Fitting a nanobody to the UPF0102 protein KC503_33610

A site where a helix lies beside a strand poses a mixed chemical problem. Backbone groups, polar side chains, charges and hydrocarbon patches sit close together, and a binder must compensate for the water it strips from any polar group it covers. The target here, UPF0102 protein KC503_33610 from Myxococcia, presents such a site to a nanobody. Every structure and outcome below is a computer prediction, with nothing measured at the bench.

The target sequence is: MPADGPSTHERGRRGEQIAVDLLRQSGYRIVERNYRWAGGEIDIIAAEGDTLCFVEVRTRQDDERGDPLETVSAHKQRQIVRAARLYLADHDVGDSYVRFDVVGIVYEPEPRAVLIRGAFDAPSNW

The starting nanobody is: QVQLVESGGGSVQAGGSLRLSCAASGVTFIIVAMGWFRQAPGKQREFVAAIRVGSGSTYYADSVKGRFTITRDNAKNTMYLQMDSLKPEDTAVYYCNALVRITRRIEILYWGQGTQVTVSS

Structure prediction before any mutation:
């Protein structure tokens, strides 16, 4: 039984639930959480109207790391896009549009979750 | 900047009622939704109720449907949760939140510090 616990794992679960709460209140429908494959993971897959959204949840994990609202690195974008392709290959999503969103969890000065729709685009040939 | 202050918590016997309030201040953009969540000791935070400002549509967790009523005073940026037929399992810290639209792309969910509700058998 972890005492004051590994805060990194607890923060991850707490951050994901906060992101789910934000998305639901923003009118999204949660489709799947923690979609995993051999090379990566998508935190949340959700629908907003006709758009299927692949959502990356970011929190400050290392105190020296940057703002969770900063642009997602090119490496991370490629990982998310690859995982999204696999998801789409395995699921019939009909005529849905696809978008990549970010939720940044910020605790100071006041706790808040920031949704950024269309935080990055997939490559043109994806 | 946006601050949410919950009030109205307290202790009540099972079968009783309480009314929670959540006042939003410092709002310079549009509030599009407000809601209530709760967390009991040793449990994960769970959804209770929400209201969309524009449509007035309300949503409730199954566990509170028919017993709790969410309303909003548009003029005061204040949301209320009327809690009737309270049960010991409703004991929790209740948090309000507010979803603020900054742009079409960017929305921010703020939440308050919480108010304790204790229902004794």
């Amino acid at each position: 039984m972890p005492a004051d616990g590994p805060s990194t794992h607890e923060r991850g679960r707490r951050g994901e639930q906060i992101a789910v709460d934000l998305l639901r209140q923003s009118g999204y429908r949660i489709v799947e959480r923690n979609y995993r494959w051999a090379g990566g993971e998508i935190d949340i897959i959700a629908a907003e109207g006709d758009t299927l959204c692949f959502v990356e949840v970011r929190t400050r994990q290392d105190d020296e790391r940057g703002d969770p609202l900063e642009t997602v690195s090119a490496h991370k974008q490629r990982q998310i896009v690859r995982a999204a392709r696999l998801y789409l290959a395995d699921h019939d999503v009909g005529d849905s549009y696809v978008r990549f969103d970010v939720v940044g969890i910020v605790y100071e000065p006041e706790p808040r979750a920031v949704l950024i729709r269309g935080a990055f685009d997939a490559p043109s040939n994806w | 900047q946006v601050q949410l202050v919950e009030s109205g918590g307290g202790s009540v016997q099972a079968g009783g009622s309480l009314r929670l309030s959540c006042a939003a201040s410092g709002v310079t953009f549009i509030i599009v939704a407000m809601g209530w969540f709760r967390q009991a000791p040793g449990k994960q935070r769970e959804f209770v109720a929400a209201i969309r400002v524009g449509s007035g549509s309300t949503y409730y967790a199954d566990s509170v449907k028919g017993r709790f009523t969410i309303t909003r005073d548009n003029a005061k940026n204040t949301m209320y949760l009327q809690m009737d037929s309270l049960k010991p399992e409703d004991t929790a810290v209740y948090y309000c939140n507010a979803l603020v639209r900054i742009t079409r792309r960017i929305e921010i969910l703020y939440w308050g510090q919480g108010t304790q509700v204790t229902v004794s058998s």

Numbering runs sequentially along each chain, without an antibody scheme. At the start, the binder's CDR3 loop follows the target strand, with binder R105, E107 and L109 making backbone hydrogen bonds to target R117, L115 and A113, respectively. On the target helix, Q25 meets binder R52, N97 and L99, while D21 meets framework residues F37 and R45. Each candidate is made from the best design so far, the incumbent, and compared with it.

The first candidate combines R52S in CDR2 with E107N in CDR3, and it greatly underperforms in silico. Binder R52 had bonded to the backbone of target Q25, while E107 had a hydrogen bond to target S26 and a salt bridge to R117. The variant cannot be placed reliably, so lost reach at 52 and lost charge at 107 are only possible causes.

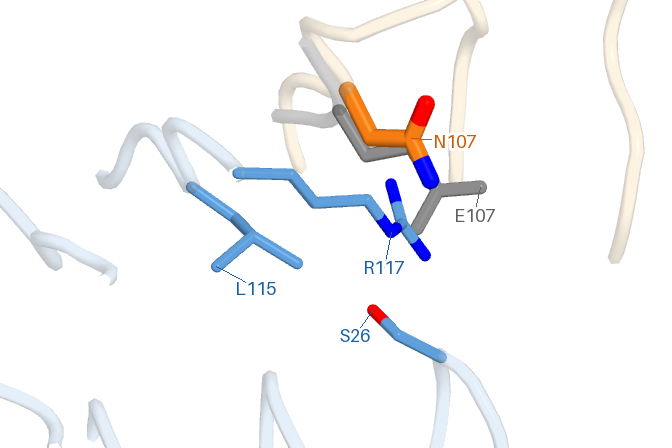
E107N is shown near target S26, L115 and R117, with the old side chain gray, the new one orange and target residues blue. These views use one predicted model apiece and draw its polar contacts as dashes; some don't hold up in repeat predictions, and the text doesn't count them.

Pairing I106T with E107D, both in CDR3, gives a computed tie, and the starting design stays. Aspartate keeps the glutamate's bonds and adds contact with target L115. Threonine, like the isoleucine before it, only grazes the strand, while binder W111 gains contact with target A113. These additions bring no evident advantage.

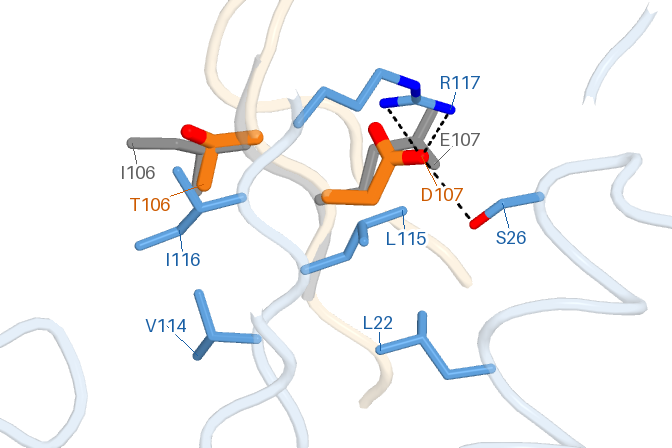
E107D and I106T appear with target L22, S26 and V114 through R117.

E107D alone outperforms the starting design in silico and is carried forward. The bonds to target S26, L115 and R117 persist, and the residue again rests against L115. An acid shorter by one methylene may fit this space more snugly. The comparison also suggests that I106T offsets the benefit in the previous candidate.

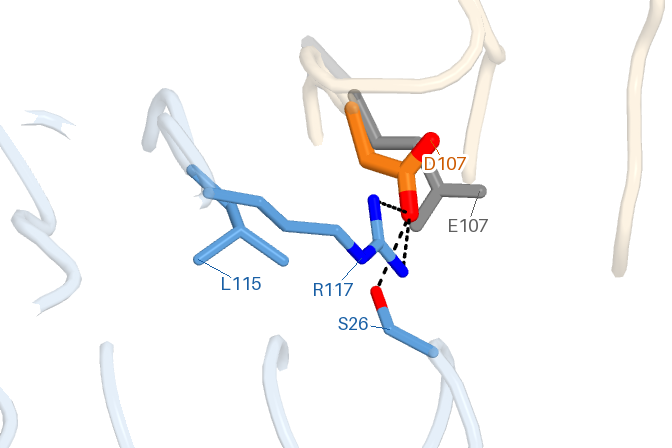
E107D is drawn beside target S26, L115 and R117.

Next come A33S in CDR1 and R52W in CDR2, which together outperform the incumbent in silico and are both kept. Alanine had scarcely reached target Q25, whereas serine hydrogen-bonds to both its backbone and its side chain. Tryptophan preserves the arginine's bond to the Q25 backbone and adds packing against that residue. Fuller engagement of this glutamine probably explains the gain, though neither replacement can be credited separately.

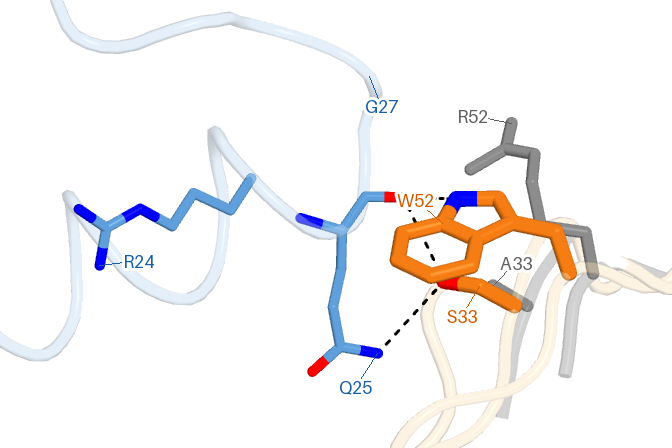
R52W and A33S are shown with target R24, Q25 and G27.

With G35L in CDR1 and D107M, the design underperforms in silico by a wide margin. Glycine had been just within reach of target Q25, and aspartate had held S26, L115 and R117. The nanobody now docks differently, with L35 against target A89 and M107 among target V98, F100, A122 and W126. Added bulk at 35 or lost polar bonds at 107 could each disfavor the original arrangement.

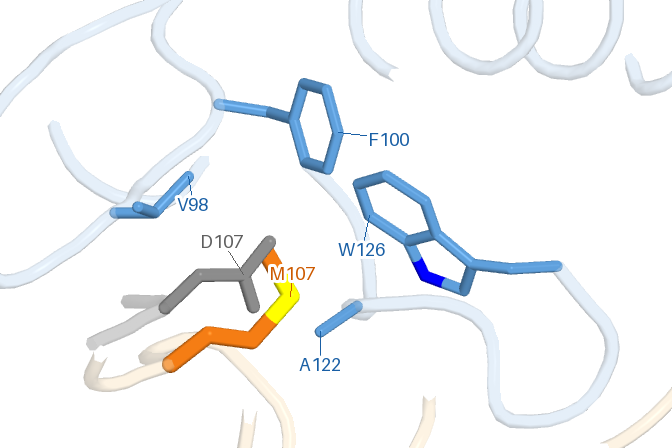
D107M appears with target V98, F100, A122 and W126, with the old binder laid onto the new pose.

The CDR3 replacements N97R and L109I also underperform heavily in silico. In the incumbent, N97 hydrogen-bonds to target Q25 and L109 lies against target L22. Arginine may be too long for the first role, and isoleucine branches closer to the backbone than leucine, but there is no dependable predicted complex in which to check either idea.

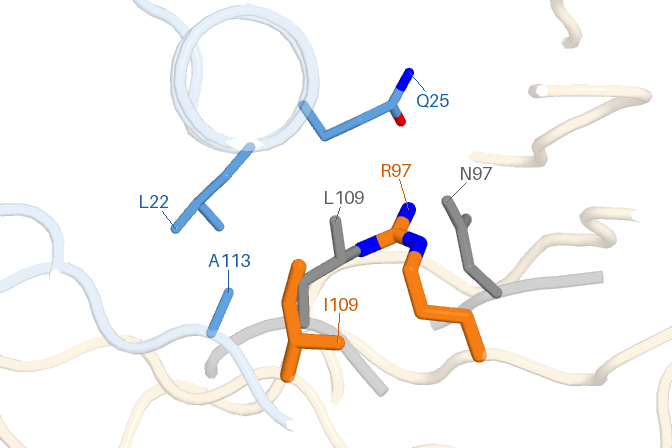
L109I and N97R are drawn with target L22, Q25 and A113.

A candidate carrying R105N and D107N falls far below the incumbent in silico. N107 keeps the contacts with target S26 and L115 but, being neutral, loses the salt bridge to R117. N105 keeps its backbone pairing and leans on target R117, but gives up the arginine's additional bonds to the R117 and G118 backbone. Binder S33 and W52 also lose their bonds to the target Q25 backbone. The missing charge is a plausible cause among several.

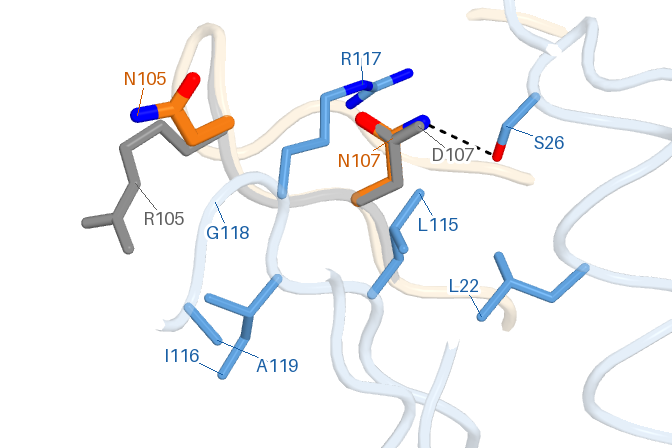
D107N and R105N appear beside target L22, S26 and L115 through A119.

At the same positions, R105Q with D107L underperforms severely in silico. No trustworthy placement emerges, so the new contacts are unknown. Leucine's side chain cannot reproduce the aspartate's bonds to target S26 and R117, and glutamine may miss the backbone groups that arginine reached.

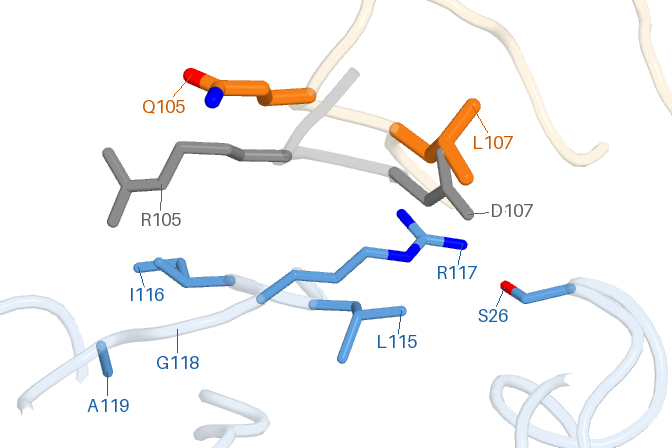
D107L and R105Q are shown with target S26 and L115 through A119, with the variant laid onto the earlier design's pose.

Further along CDR3, L109S and Y110R produce another large computed drop. Leucine had covered target L22, and tyrosine had rested on target R112. Serine offers little nonpolar surface, and arginine could bring a positive charge near R112. Both explanations are tentative because the variant's position on the target is uncertain.

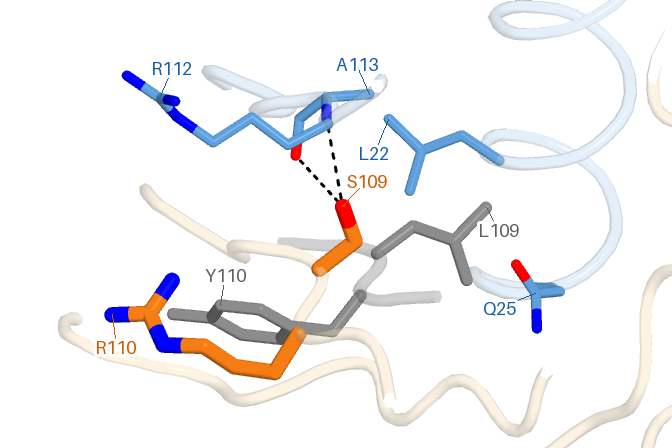
L109S and Y110R are drawn near target L22, Q25, R112 and A113.

Combining G35R with R105K underperforms the incumbent in silico, again greatly. The binder shifts, so that position 35 leaves target Q25 for P68, and position 105 trades target R117 and G118 for a backbone pairing with A113. Since lysine preserves the charge, crowding at 35 is a tempting explanation, but this pair does not isolate it.

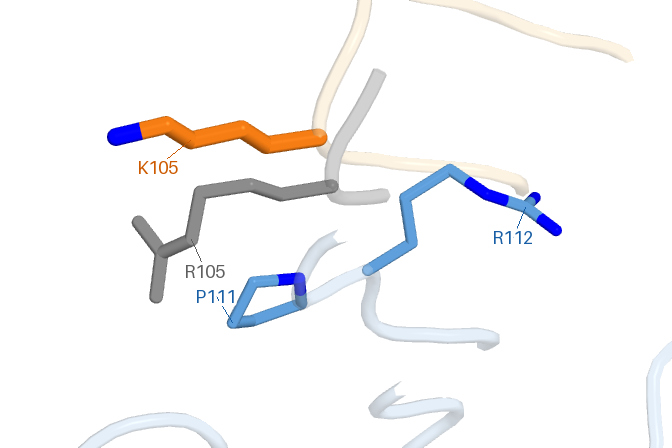
R105K appears with target P111 and R112, with the old binder superimposed on the new pose.

G35Q together with L109S underperforms in silico, though less drastically. Glutamine makes fuller contact with target Q25 than glycine did, yet binder S33 and W52 lose their hydrogen bonds to that residue. S109 retains the backbone bond to target A113 but loses the leucine's contact with L22. The new contact seems a poor exchange for a polar network and a hydrophobic patch.

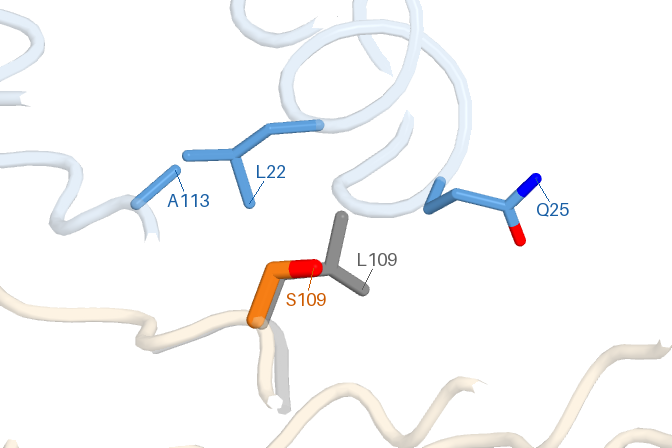
L109S is shown beside target L22, Q25 and A113.

The CDR3 pair L99V and L109M outperforms in silico, making this candidate the incumbent. Where L99 touched target Q25 and S26, valine touches L22 and Q25. Methionine keeps the contact with target L22 and the backbone bond to A113, and it adds packing on A113. Binder S33 also settles against target Q25. These reshaped hydrophobic side chains may seat the helix more closely.

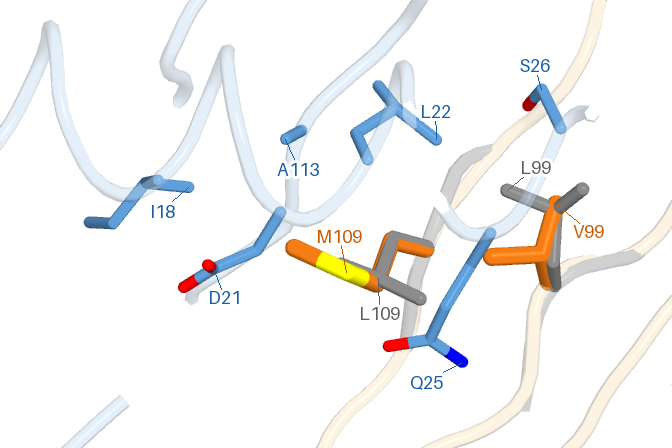
L109M and L99V appear among target I18, D21, L22, Q25, S26 and A113.

Against this incumbent, S33G with R105T underperforms sharply in silico. Glycine lacks the hydroxyl that serine offered to target Q25, and the nanobody adopts another orientation, with G33 brushing target P68. T105 pairs with the backbone of target A113 instead of R117. Losing side-chain bonds at both the helix and the loop beyond the strand may permit the move.

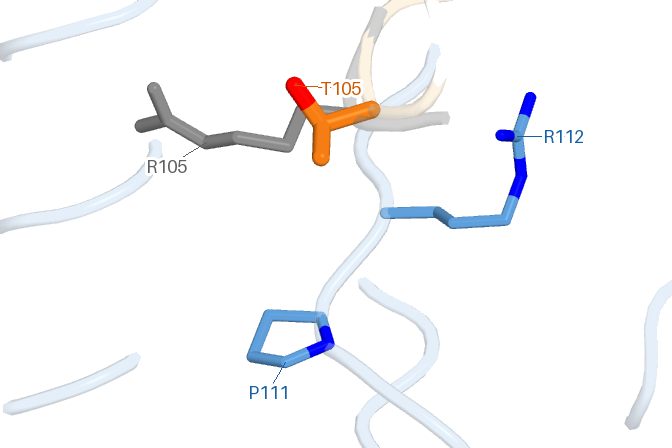
R105T is drawn with target P111 and R112, with the old binder overlaid on the new pose.

The reversion M109L performs about level with the incumbent in silico, so methionine stays. Leucine gives up the packing on target A113 but keeps the backbone bond and the L22 contact. This suggests that the earlier gain owes more to L99V than to L109M.

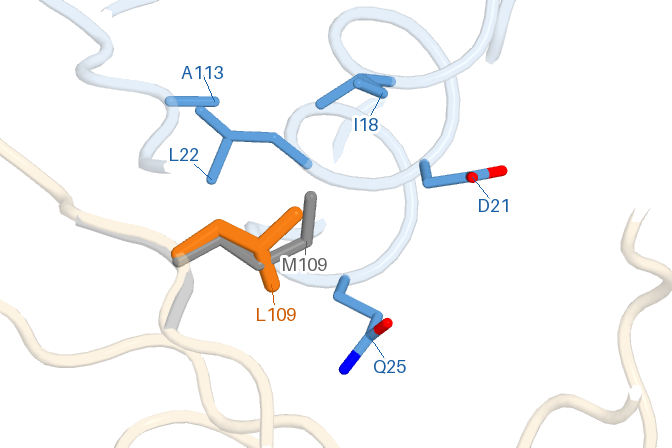
M109L is shown with target I18, D21, L22, Q25 and A113.

R105I on its own makes little computed difference and is not adopted. Isoleucine keeps the backbone pairing with target R117 and rests against it, while the arginine's extra bonds to R117 and G118 disappear. Binder W111 gains contact with target P111. Arginine therefore looks dispensable here, which shifts suspicion toward the partner replacements in the earlier pairs involving 105, although those used other side chains.

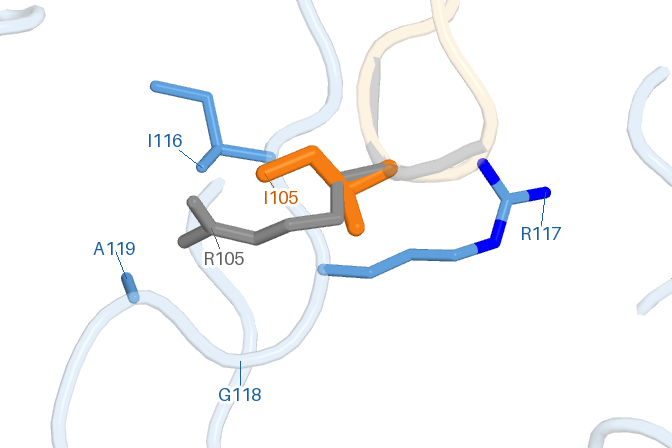
R105I appears beside target I116, R117, G118 and A119.

The best design carries A33S, R52W, L99V, E107D and L109M. It far outperforms the start in silico, and its interface is predicted with confidence.

Its sequence is: QVQLVESGGGSVQAGGSLRLSCAASGVTFIIVSMGWFRQAPGKQREFVAAIWVGSGSTYYADSVKGRFTITRDNAKNTMYLQMDSLKPEDTAVYYCNAVVRITRRIDIMYWGQGTQVTVSS

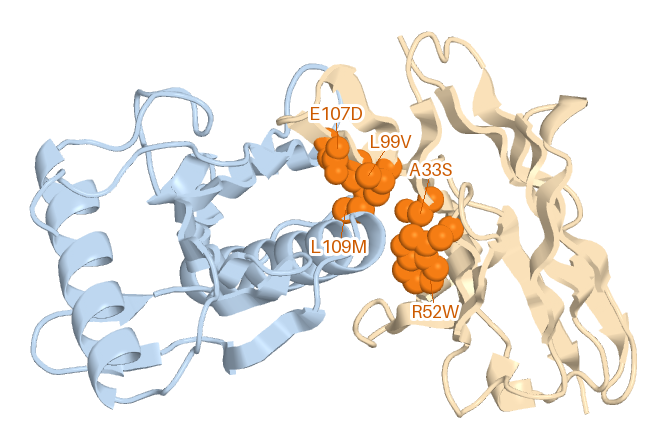
The whole final complex is shown with the target pale blue, the binder pale orange and the side chains that differ from the start as orange spheres.

The predictions favor a binder whose backbone at 105, 107 and 109 pairs with target R117, L115 and A113, with binder I108 lying against target R112 and V114. Position 107 is best served by a short acid that reaches both target S26 and R117. Position 109 suits leucine or methionine, covering target L22 alongside valine at 99, while 105 accepts either arginine or isoleucine. Around target Q25, the favored arrangement is a set of hydrogen-bonding partners: binder S33, W52 and N97.

The predictions argue against removing the charge at 107, shrinking 109 to serine, enlarging the glycine at 35 or stripping target Q25 of its partners. Each of those warnings comes from paired replacements, so it describes a pattern without proving a single cause.